Q: How can a binder grip a surface that mixes positive charges, greasy side chains and exposed strand backbone? That is the problem posed by this site on a DUF2924 domain-containing protein from Xanthomonadaceae.

The target sequence is: MRRLKPGTRLLRAWQGKTYTVTVADPGFVYEGKTYGSLSVIAREITGTPWSGPVFFGLKKVASAKAAT

The starting nanobody, numbered sequentially rather than by an antibody scheme, is: QVQLVESGGSLVQPGGSLRLSCAASGRTSSLSAMGWFRQAPGKEREFVAAISWSANITNYADSAKGRFTLSRDNTKNTVYLQMNSLKPDDTAVYYCAAQLGLTFILDEDFFDYWGQGTQVTVSS

A: Initially, its CDR3 loop pairs with a target strand and reaches the basic N-terminus, while CDR2 sits alongside. Every structure and effect described here is computed, not measured. Each variant is compared with the incumbent, the best design so far.

Q: What does Asn59Pro+Leu106Phe+Phe110Leu do? In CDR2, Asn59 hydrogen-bonds to target Arg9. In CDR3, Leu106 pairs backbones with that arginine, and Phe110 rests against target Arg2, Leu4 and Leu58.

A: The modelled interface deteriorates sharply, leaving no reliable binding geometry. Proline may distort CDR2, or leucine may underfill the aromatic ring's place, but the effects cannot be separated.

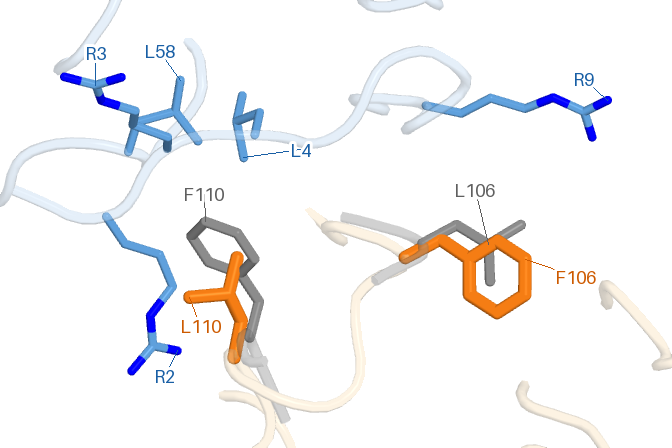
Phe110Leu and Leu106Phe with target Arg2, Leu4, Arg9 and Leu58; old side chains are gray, new ones orange and target residues blue. Here and below, any dashes link polar atoms that lie close in one sampled model; the text follows the consensus of the predictions, so the two can differ.

Q: And Ile105Thr+Asp107Met+Asp109Gly, all in CDR3? Ile105 lies against target Leu10 and Leu58, Asp107 grazes target Arg3, Lys5 and Thr8, and Asp109 forms a salt bridge with target Lys5 and a backbone hydrogen bond to target Arg2.

A: Predicted affinity is far lower, and the complex cannot be placed with confidence. Losing a hydrophobic contact and two negative charges beside a basic patch is a plausible cause.

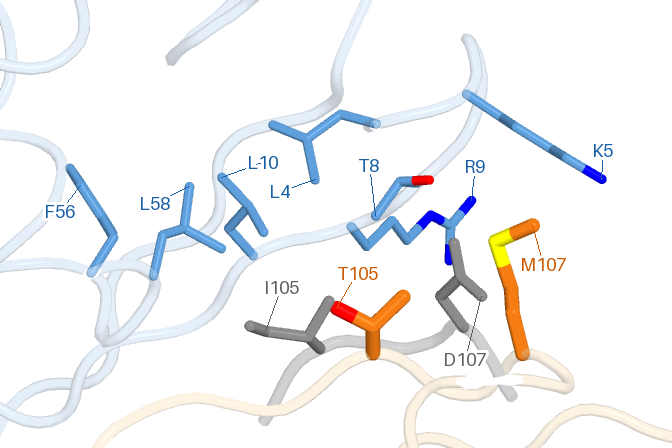
Ile105Thr and Asp107Met with target Lys5, Thr8, Leu10 and Leu58.

Q: What about Ala55Val+Asp109Ser+Phe110Ser? Ala55, in CDR2, touches target Thr18, while the other two hold the target's N-terminal loop.

A: The modelled interface deteriorates greatly, with no trustworthy arrangement. Serines supply neither a charge for target Lys5 nor a broad nonpolar face, which may explain it, though valine could contribute.

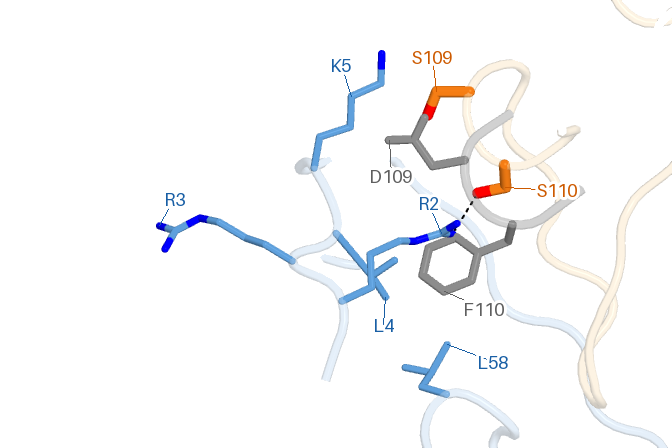
Phe110Ser and Asp109Ser with target Arg2, Leu4, Lys5 and Leu58.

Q: How does Asp109Thr+Phe110Val+Asp112Ser fare? It changes those same two CDR3 residues, plus Asp112, which forms a salt bridge with target Arg2.

A: Predicted affinity is much lower, and no dependable complex emerges. Two salt bridges and an aromatic ring go together, probably leaving little to hold the target's N-terminus.

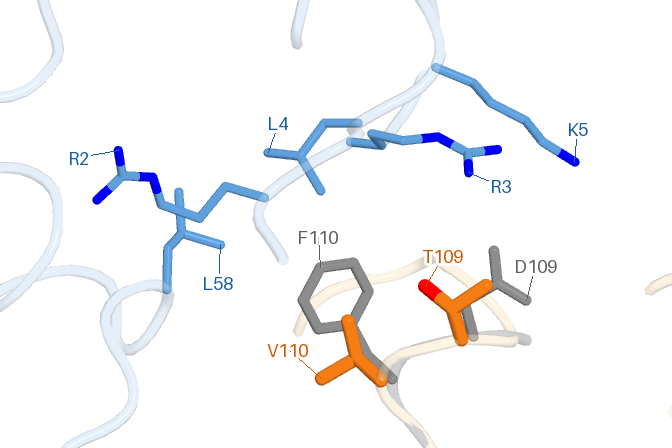
Phe110Val and Asp109Thr with target Arg2, Leu4, Lys5 and Leu58.

Q: What happens with Asn59Ile, which replaces the amide that hydrogen-bonds to target Arg9?

A: The modelled interface improves, and this variant becomes the incumbent. Ile59 settles against target Leu11, suggesting that a nonpolar contact is worth more here than the hydrogen bond. Binder Ala55 also shifts onto that leucine and trades its packing on target Thr18 for a backbone hydrogen bond, while binder Thr103 loses contact with the leucine.

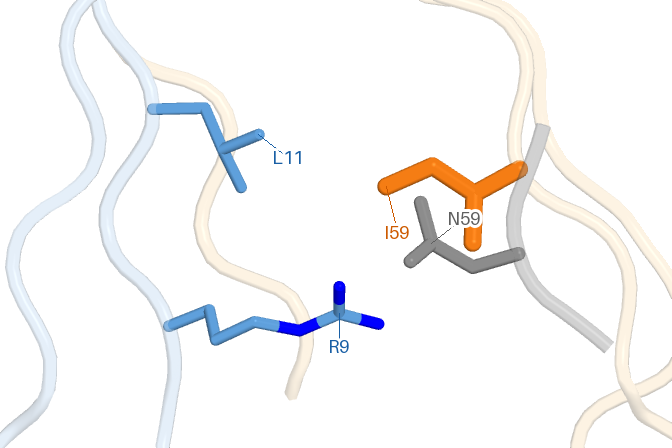
Asn59Ile with target Arg9 and Leu11.

Q: With Ile59 in place, what does Leu102Trp do? This CDR3 leucine leans on target Arg12.

A: Predicted affinity is essentially unchanged, so the incumbent stays. Tryptophan keeps that contact and hydrogen-bonds to the backbone of target Phe55, while binder Thr103 exchanges target Leu10 for Gly57. The gains and losses may cancel.

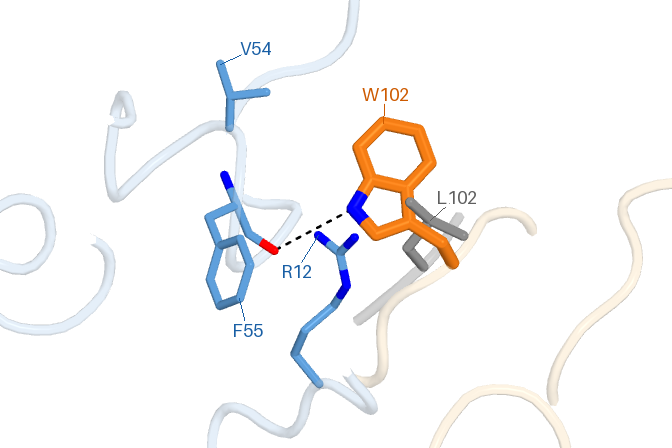
Leu102Trp with target Arg12, Val54 and Phe55.

Q: And Ser54Asp+Phe110Val+Asp112Ser? Ser54, in CDR2, only brushes target Ala13. Phe110 now contacts target Arg2 and Leu4, and Asp112 pairs with that arginine.

A: There is a large deterioration in the modelled interface, with no credible placement. Retaining binder Asp109 is not enough. Stripping two partners from target Arg2 is a likely cause, although the new aspartate's effect is unknown.

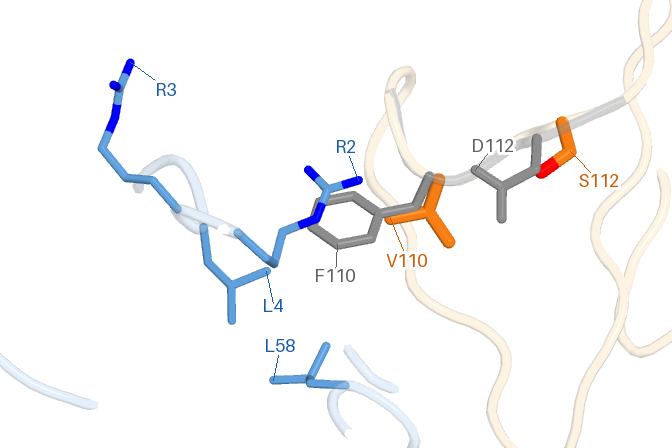
Phe110Val and Asp112Ser with target Arg2, Arg3, Leu4 and Leu58.

Q: What about Ile59Arg+Leu106Ser+Asp107Glu? Ile59 touches target Leu11, and Leu106 both pairs backbones with target Arg9 and lies against it. Asp107 now has a salt bridge to target Lys5 and a hydrogen bond to target Thr8.

A: Predicted affinity ends up far lower, and the binding geometry is unresolved. Arginine brings positive charge near target Arg9, serine removes nonpolar surface, and glutamate lengthens the acid's reach. Any of these might be responsible.

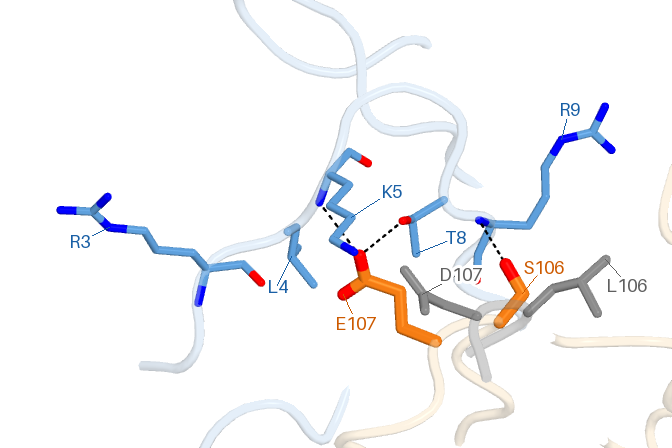
Asp107Glu and Leu106Ser with target Lys5, Thr8 and Arg9.

Q: How does Ala55His+Ile59Tyr+Phe110Leu fare? Ala55 and Ile59 both touch target Leu11, Ala55's backbone bonds to target Thr18, and Phe110 covers target Arg2 and Leu4.

A: The modelled interface deteriorates severely, and no convincing complex forms. Two new rings may crowd target Leu11, but the simultaneous loss of Phe110 prevents assigning blame.

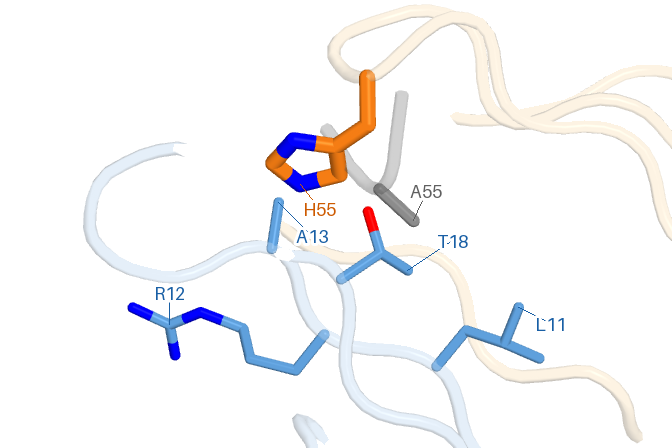
Ala55His with target Leu11, Arg12, Ala13 and Thr18.

Q: What does Leu102Gln+Thr103Val+Phe110Lys do? Leu102 meets target Arg12, and Phe110 meets target Arg2 and Leu4. Thr103, in CDR3, nestles against target Leu10 and Phe56 and hydrogen-bonds to the latter's backbone.

A: Predicted affinity is lower. Gln102 hydrogen-bonds to target Arg12, and Val103 touches target Arg12, Phe56 and Gly57 but has no hydroxyl for the backbone bond. Lys110 finds no lasting partner, and binder Asp112 loses its salt bridge to target Arg2. Both the missing hydroxyl and a positive charge beside the basic N-terminus could hurt.

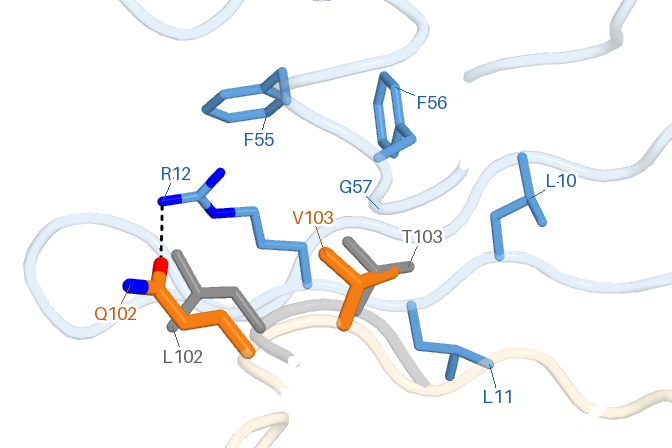
Thr103Val and Leu102Gln with target Leu10, Arg12, Phe56 and Gly57.

Q: And Thr103Ile alone, replacing that threonine beside target Leu10 and Phe56?

A: The modelled interface deteriorates. Like valine, isoleucine contacts target Arg12, Phe56 and Gly57 without the hydrogen bond. Binder Leu102 also leaves target Arg12, though binder Asp107 gains packing on target Thr8. This single mutation suggests that the threonine's hydroxyl matters more than added hydrophobic bulk.

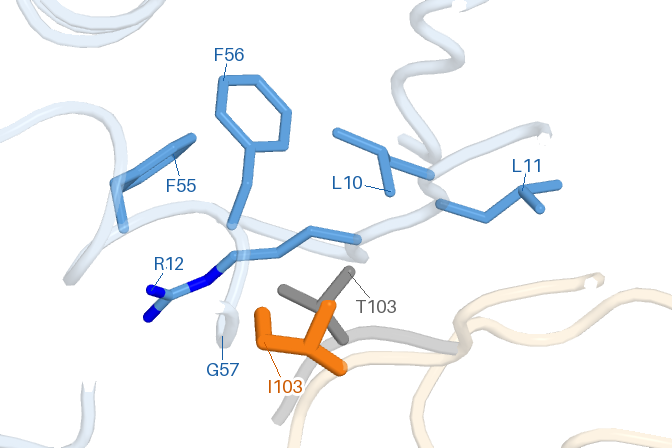
Thr103Ile with target Leu10, Arg12, Phe56 and Gly57.

Q: What about Asn56Asp? This CDR2 asparagine lies just within reach of target Ala13 and Thr18.

A: Predicted affinity holds about level, and the incumbent remains. Aspartate makes no persistent contact, so its charge apparently has little to act on. Binder Ala55 and Ile57 settle against target Thr18, with Ala55 giving up its backbone bond and its contact with target Leu11.

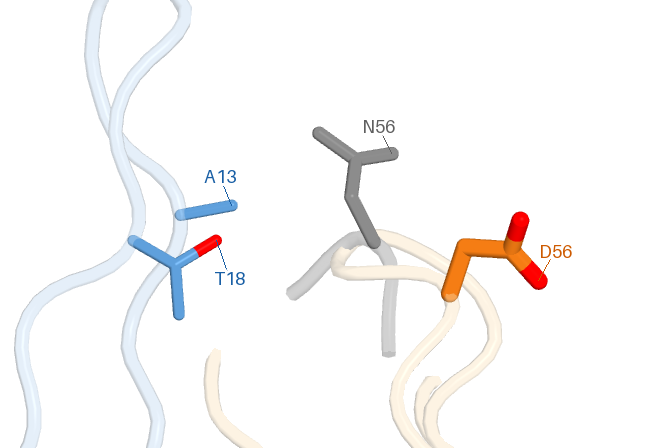
Asn56Asp with target Ala13 and Thr18.

Q: How does Phe104Met fare? Phe104, in CDR3, pairs backbones with target Leu11 and also rests against it.

A: The modelled interface is about the same, so the mutation is not kept. Methionine preserves both interactions, while binder Ala55 and Ile57 move from target Leu11 to Thr18 and binder Thr103 regains the leucine. Backbone pairing seems to matter more here than an aromatic ring.

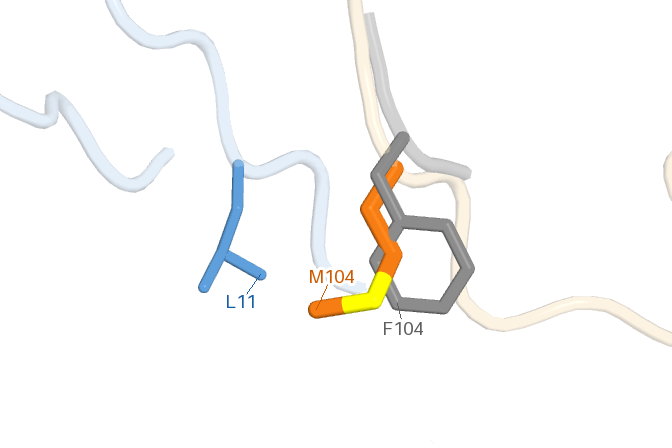
Phe104Met with target Leu11.

Q: And Trp53Leu+Leu102Trp+Phe104Leu? Trp53, in CDR2, has no stable target contact, Leu102 touches target Arg12, and Phe104 has its two interactions with target Leu11.

A: Predicted affinity is higher, making this the incumbent. Trp102 now contacts target Arg12, Val54, Gly57, Lys60, Ala66 and Ala67, and hydrogen-bonds to the backbones of target Val54 and Phe55. Leu104 keeps only the backbone pairing, and Leu53 stays off the target. Binder Ile57 gains target Thr18 as binder Ala55 loses its contacts.

Since Leu102Trp alone makes no clear difference, the credit belongs to the combination. The smaller side chains at 53 and 104 may let the loops adjust and seat the tryptophan more fully.

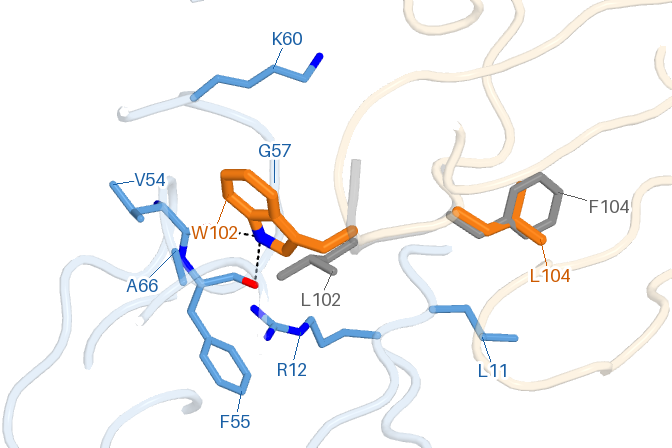
Leu102Trp and Phe104Leu with target Leu11, Arg12, Val54, Phe55 and Lys60.

Q: From there, what does Ile57Leu+Trp102Gly+Thr103Tyr do? Ile57 touches target Thr18, and Trp102 spans target Arg12 and the nearby helices. Thr103 contacts target Leu10, Leu11 and Phe56, bonding to the last one's backbone.

A: The modelled interface deteriorates drastically, leaving the complex undefined. Glycine removes the indole's broad contact, and tyrosine is probably too long to reproduce threonine's hydrogen bond. Their shares, and that of Ile57Leu, are unknown.

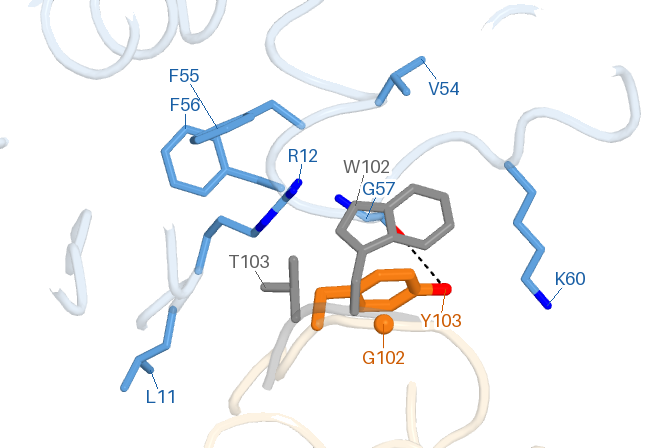
Trp102Gly and Thr103Tyr with target Leu11, Arg12, Val54, Phe55 and Phe56.

Q: What about Asn56Asp on this incumbent, where Asn56 has no regular target partner?

A: Predicted affinity hardly moves, and the incumbent stands. Aspartate finds no partner either, consistent with a position outside the working interface.

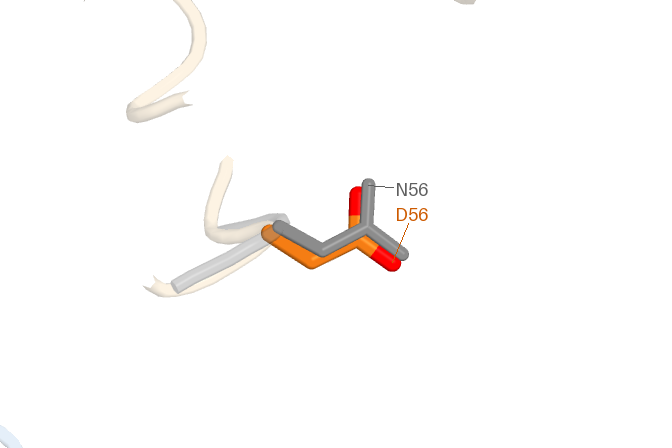
Asn56Asp, with no target residue close enough to draw.

Q: Which design is best overall?

A: The one carrying Trp53Leu+Asn59Ile+Leu102Trp+Phe104Leu. Its predicted affinity is far higher than the starting nanobody's, although the modelled interface is only moderately confident.

Its sequence is: QVQLVESGGSLVQPGGSLRLSCAASGRTSSLSAMGWFRQAPGKEREFVAAISLSANITIYADSAKGRFTLSRDNTKNTVYLQMNSLKPDDTAVYYCAAQLGWTLILDEDFFDYWGQGTQVTVSS

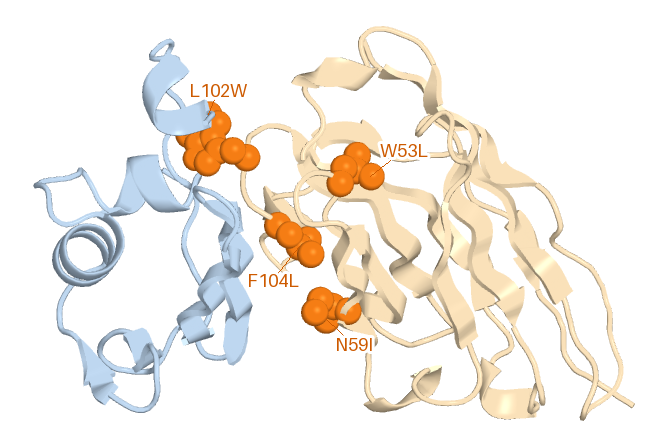
The final complex, with the target pale blue, the binder pale orange and side chains that differ from the start as orange spheres.

Q: What does this target want from a binder?

A: The predictions favor a CDR3 that pairs its backbone with target Leu11 and Arg9 through positions 104 and 106, with some freedom in the nonpolar side chain at 104. They favor isoleucine at 59 against target Leu11, threonine at 103 to bond with target Phe56's backbone, and tryptophan at 102 when accompanied by leucines at 53 and 104. Position 56 accepts an amide or an acid.

They also favor keeping hydrophobic Ile105 and aromatic Phe110 against the target's leucines, and acidic Asp107, Asp109 and Asp112 facing target Lys5, Arg2 and Lys60, though mutations at these positions appear only in combinations. The predictions argue against a purely hydrophobic side chain at 103 and, less directly, against shrinking Phe110, stripping those acids or adding positive charge beside this already basic surface.